# Side-chain changes in a minibinder against a TetR family regulator

The binder covered a largely helical surface of an actinomycete TetR family transcriptional regulator, where nonpolar side chains lay alongside charged ones. Of the binder's 63 residues, the third helix supplied much of the contact, with the first two helices also reaching the target.

Target sequence: MSSTTRDRILDALEGVLIERGPSAVTLESVAAAAGVSKGGLLYHFPSKGAMMTGLVRRLAERAEQEFAAARDSPEGVARFFLRTSVPGTVAEAELYWSVIAALRSKEGVPPEAAELIGRMFEQWSRLLHEELGDPVLAETIRLVGDGLYLSAIAGLPQPDPRLLERVLDRLTARADAARSSGGAGDGSEGAWA

Starting binder: SDREELDRLIERLMRAEKRLEERGGEEDEREVRETMREILEVHKRSPSISIREYLMFVLFLML

The structures were modelled, and every verdict on binding was a prediction drawn from a computed interface, not a measurement. Each step was compared with the parent, the best design up to that point. Changed residues always belonged to the binder.

## 1. Y54->A

Y54->A was predicted to be severely damaging. In the third helix, the tyrosine had rested against target L59 and R62, and the variant could not be placed reliably on the target. A methyl group probably could not replace a ring broad enough to cover both a leucine and the stem of an arginine.

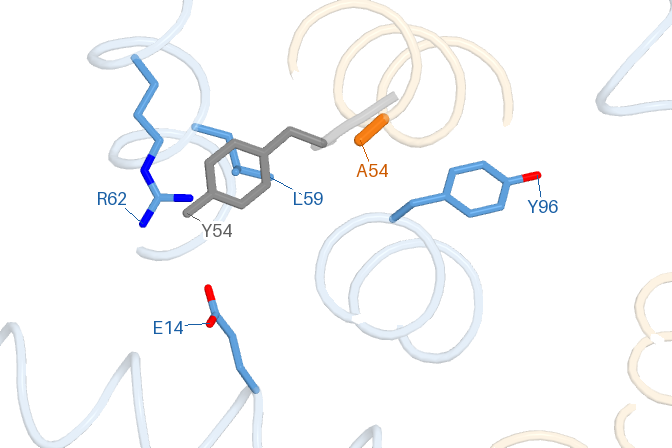
Y54->A near target L59 and R62, with the old side chain gray, the new one orange and target residues blue. Only one of the repeated predictions is pictured each time, with dashes for its possible hydrogen bonds; a bond that most other predictions lack is treated as absent in the text.

## 2. S50->I and M62->I

Together, S50->I and M62->I were predicted to be highly damaging. Loop residue S50 had touched target T84, while M62, ending the third helix, had met target M52 and L55. No dependable binding arrangement emerged. Isoleucine is bulkier than serine and less flexible than methionine, so either site could have been responsible.

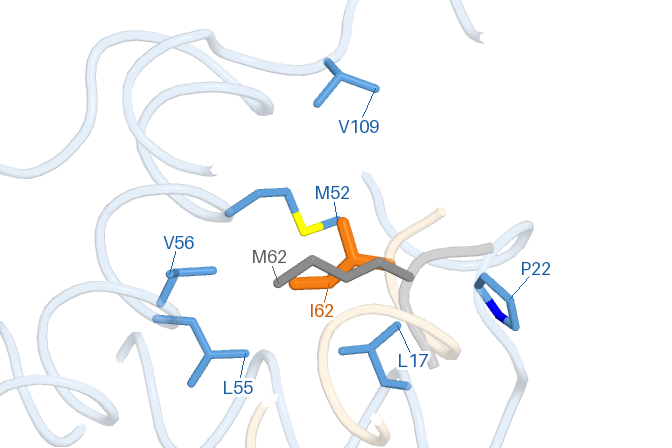
M62->I near target M52 and L55.

## 3. R33->Y

The prediction for R33->Y was severely damaging. From the second helix, arginine had lain against target I18 and formed a salt bridge with target E19. The variant's placement was uncertain, plausibly because tyrosine offered nonpolar surface but no positive charge for the glutamate.

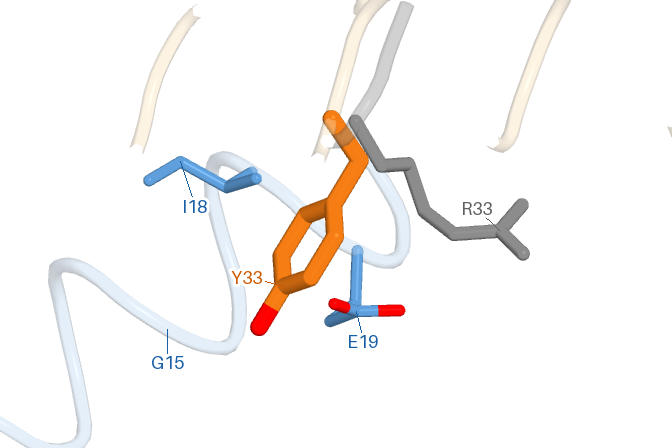
R33->Y, overlaid on the parent's pose, near target I18 and E19.

## 4. R52->K and M62->Q

Combining R52->K with M62->Q was predicted to do heavy damage. R52, in the third helix, had contacted target F121 and Y149, hydrogen-bonded to S85 and paired with D146. Lysine kept the charge without the flat guanidinium group, and glutamine brought polarity to methionine's nonpolar site. With no trustworthy model of the complex, the two effects could not be separated.

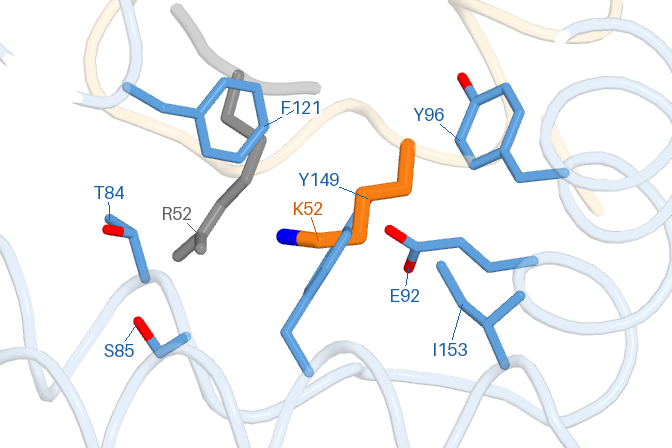
R52->K, overlaid on the parent's pose, near target S85, F121 and Y149.

## 5. I51->L

I51->L was predicted to be strongly damaging. At the start of the third helix, leucine touched the same target residues as isoleucine: R62, A63 and E66. Binder E53 gained a backbone hydrogen bond with target Y96, but binder H43 and K44 lost theirs with target R62. Moving the side-chain branch outward may have shifted the neighbouring helix.

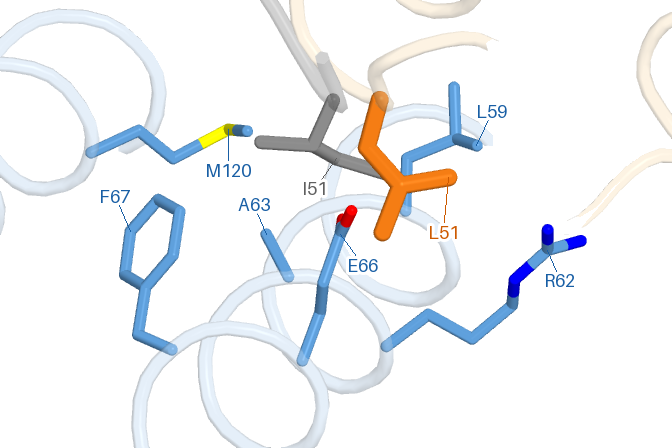
I51->L near target R62, A63 and E66.

## 6. F57->I and L59->M

F57->I with L59->M was predicted to be very damaging. In the third helix, F57 had leaned on target Y96, and binder L59 had sat among target V99, L103 and I117. The variant found no convincing position. Both replacements were nonpolar, which suggested that shape mattered at one or both sites.

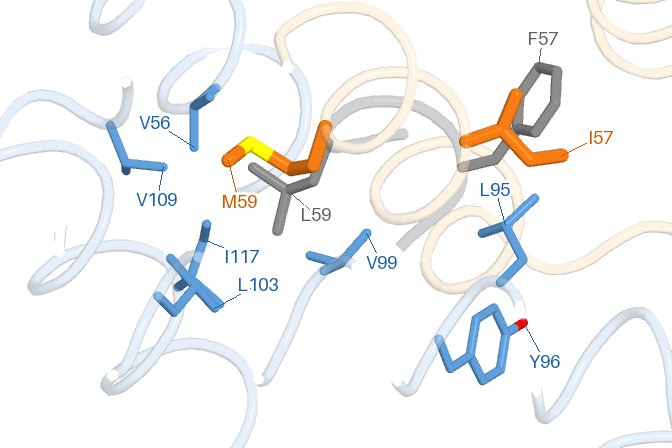
F57->I and L59->M near target Y96, V99, L103 and I117.

## 7. I51->V

I51->V was predicted to be advantageous, and the variant became the parent. Valine kept the contacts with target R62, A63 and E66 and added a backbone hydrogen bond with E66. Unlike leucine, it retained isoleucine's branch beside the backbone, and its smaller size may have allowed a closer approach.

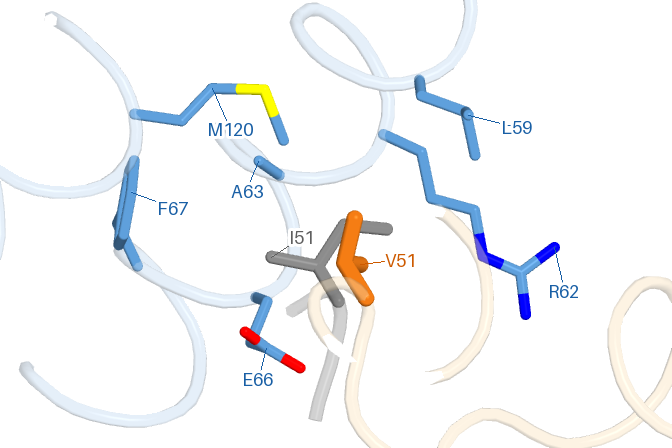
I51->V near target R62, A63 and E66.

## 8. L61->P and M62->R

Severe damage was predicted for L61->P with M62->R. Late in the third helix, L61 had covered target L17 and I18, and M62 had touched target M52. The binding geometry became unreliable. Proline could have broken the helix, and arginine could have carried charge into a nonpolar site.

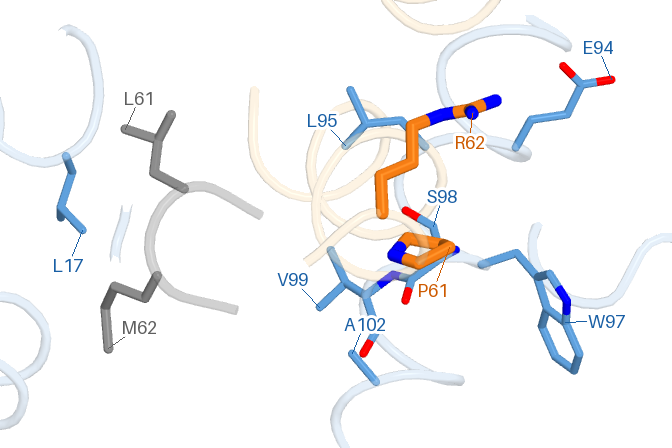
L61->P and M62->R, overlaid on the parent's pose, near target L17, L95 and V99.

## 9. R52->K, Y54->V, F60->Y and M62->L

R52->K, Y54->V, F60->Y and M62->L were jointly predicted to be highly damaging. These third-helix residues had contacted, respectively, target F121 and Y149, L59 and R62, L95 and V99, and M52. No credible complex resulted. Losing the ring at 54 echoed step 1, although no single change could be blamed.

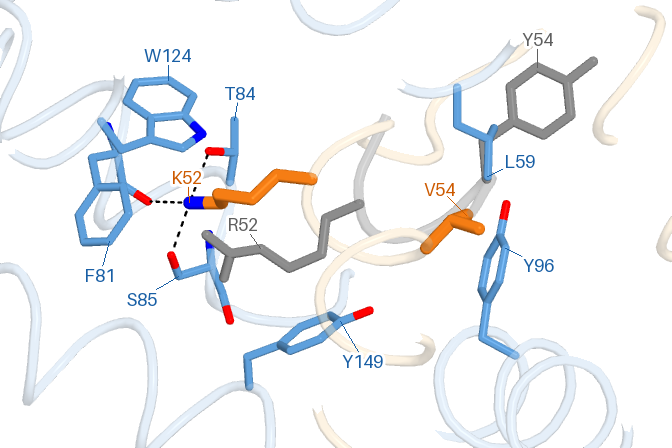
R52->K and Y54->V near target L59, F81 and Y149.

## 10. E17->M and E53->S

The pairing of E17->M and E53->S was predicted to be advantageous and gave the next parent. Position 17, in the first helix, made no lasting target contact before or after. In the third helix, E53 had touched and hydrogen-bonded to target Y96 but lay near the like-charged target E92. Serine removed that charge while making a backbone hydrogen bond with Y96, and binder L63 gained contact with target V99. Relief of repulsion was a plausible cause, though neither change was tested alone.

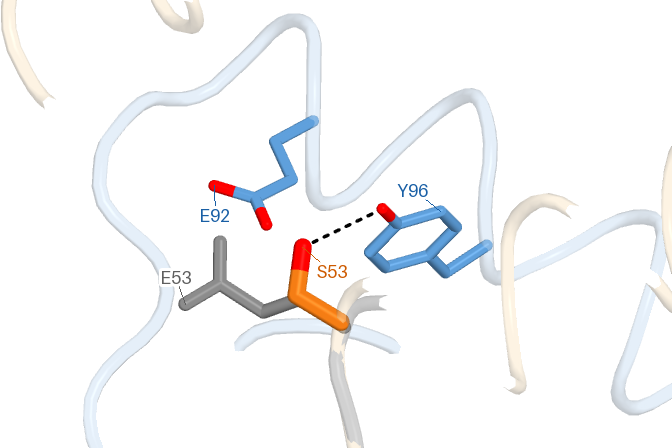
E53->S near target E92 and Y96.

## 11. E29->G, M36->K, H43->F and F60->S

As a group, E29->G, M36->K, H43->F and F60->S were predicted to be advantageous, and all were carried forward. In the second helix, position 29 stayed clear of the target, K36 preserved the contact with target I18, and F43 preserved the backbone hydrogen bond with target R62. F60 had rested on target L95, whereas serine only grazed L95 and V99.

Binder R52 gained contact with target F81 and hydrogen bonds to T84, while binder L40, V58 and L63 each gave up some contact. The smaller residue at 60 may have let the third helix settle differently, but the contacts did not single out a cause.

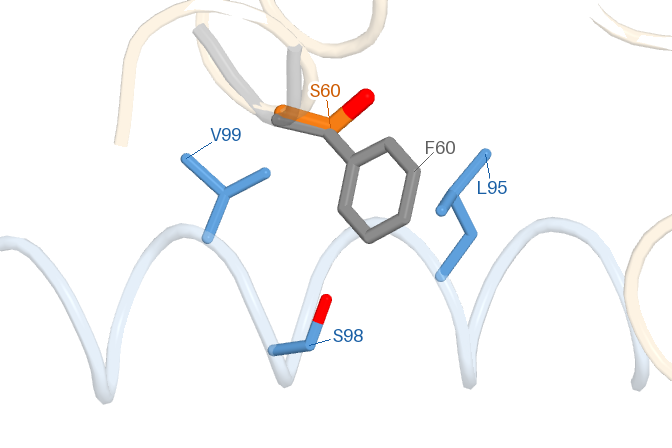
F60->S near target L95, S98 and V99.

## 12. E11->S

E11->S was predicted to be tolerated, with essentially no change, so the parent was retained. The first-helix glutamate had touched target A91, which serine scarcely reached, and binder V58 regained contact with target L55. The glutamate apparently contributed little.

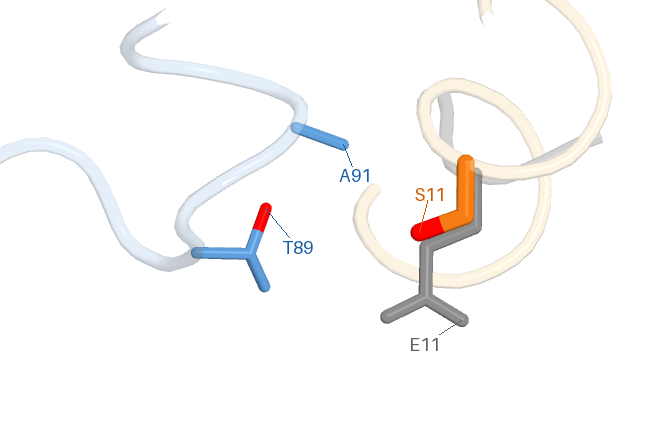
E11->S near target T89 and A91.

## 13. Y54->V and L59->W

Y54->V alongside L59->W was predicted to be severely damaging. Valine still reached target L59 but no longer R62, which also lost its backbone hydrogen bond with binder K44 while gaining one with binder I49. Tryptophan kept leucine's contacts with target V99 and I117 and added V56, L103 and V109. That wider reach may have reflected crowding, or simply failed to compensate for the missing tyrosine.

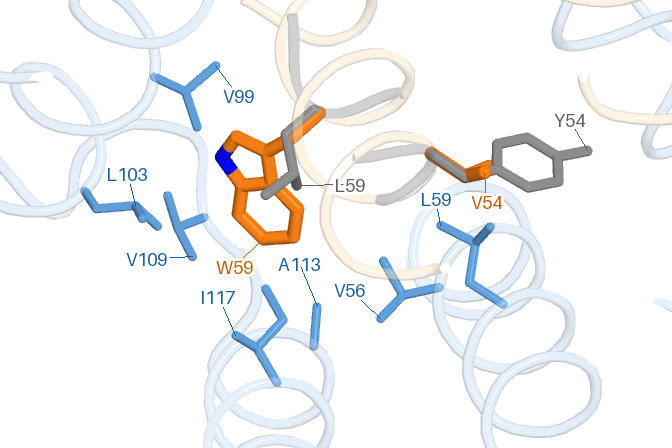
L59->W and Y54->V near target L59, V99, L103 and I117.

## 14. L55->F and L63->F

L55->F and L63->F together were predicted to be damaging, though less so than the previous step. In the third helix, F55 added target V56 and A60 to leucine's contacts with target L59, I117 and M120. At the binder's terminus, F63 kept target A102 but exchanged L103 for G108 and V109. The rings touched more of the target, yet perhaps fitted it less well.

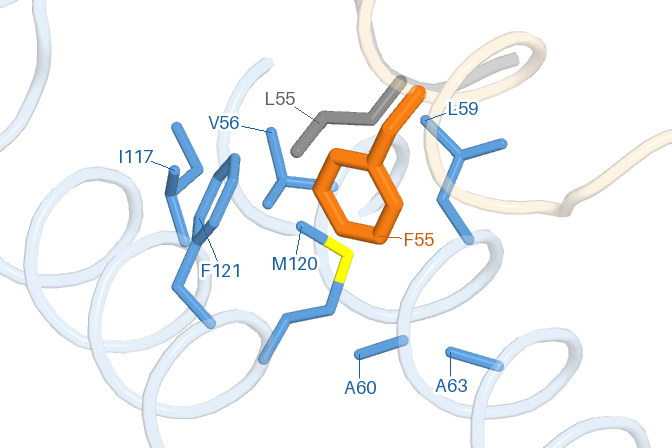
L55->F near target V56, L59, I117 and M120.

## 15. E11->K and L61->Q

For E11->K with L61->Q, the prediction was strongly damaging. Lysine touched target T89 instead of A91, and glutamine remained against target L17 and I18. Binder R52 gained a salt bridge with target D146, but binder R33 lost its bridge with E19, and R33 and R37 both left I18. Since position 11 had tolerated serine, the polar amide on a nonpolar patch was the likelier cause, although lysine was never tested alone.

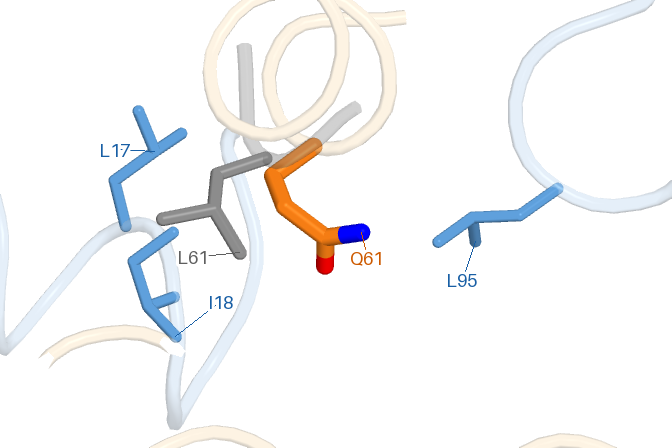
L61->Q near target L17 and I18.

## The final design and the target's preferences

The best design came from step 11 and carried E17->M, E29->G, M36->K, H43->F, I51->V, E53->S and F60->S. Its interface was modelled with confidence, and it was predicted to bind far better than the starting binder.

Final binder: SDREELDRLIERLMRAMKRLEERGGEEDGREVRETKREILEVFKRSPSISVRSYLMFVLSLML

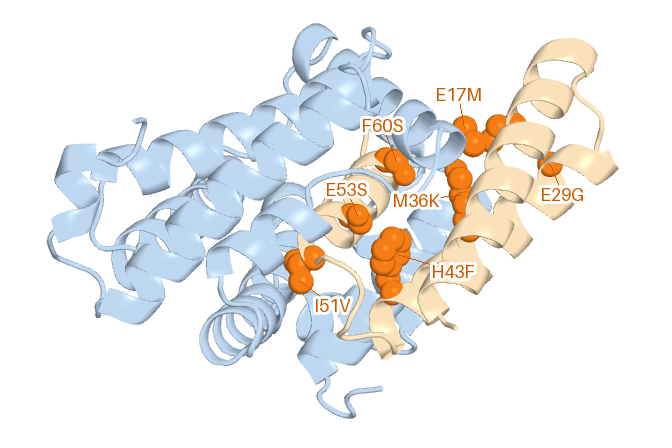
The final complex, with the target pale blue, the binder pale orange and side chains differing from the start as orange spheres.

The predictions favored a third helix with closely fitted nonpolar side chains. Single changes supported a tyrosine at 54 against target L59 and R62, valine over isoleucine or leucine at 51, and, in the second helix, arginine at 33 beside target E19.

Combined changes gave less certain support for arginine at 52 near target F81 and F121, a small neutral residue at 53 near target E92, and retaining F57, M62 and the leucines at 55, 59, 61 and 63. Positions 11 and 60 could accommodate serine. The predictions argued against shrinking Y54, removing the charge of R33, replacing the third helix's leucines with aromatic rings, or putting polar groups or proline near its end.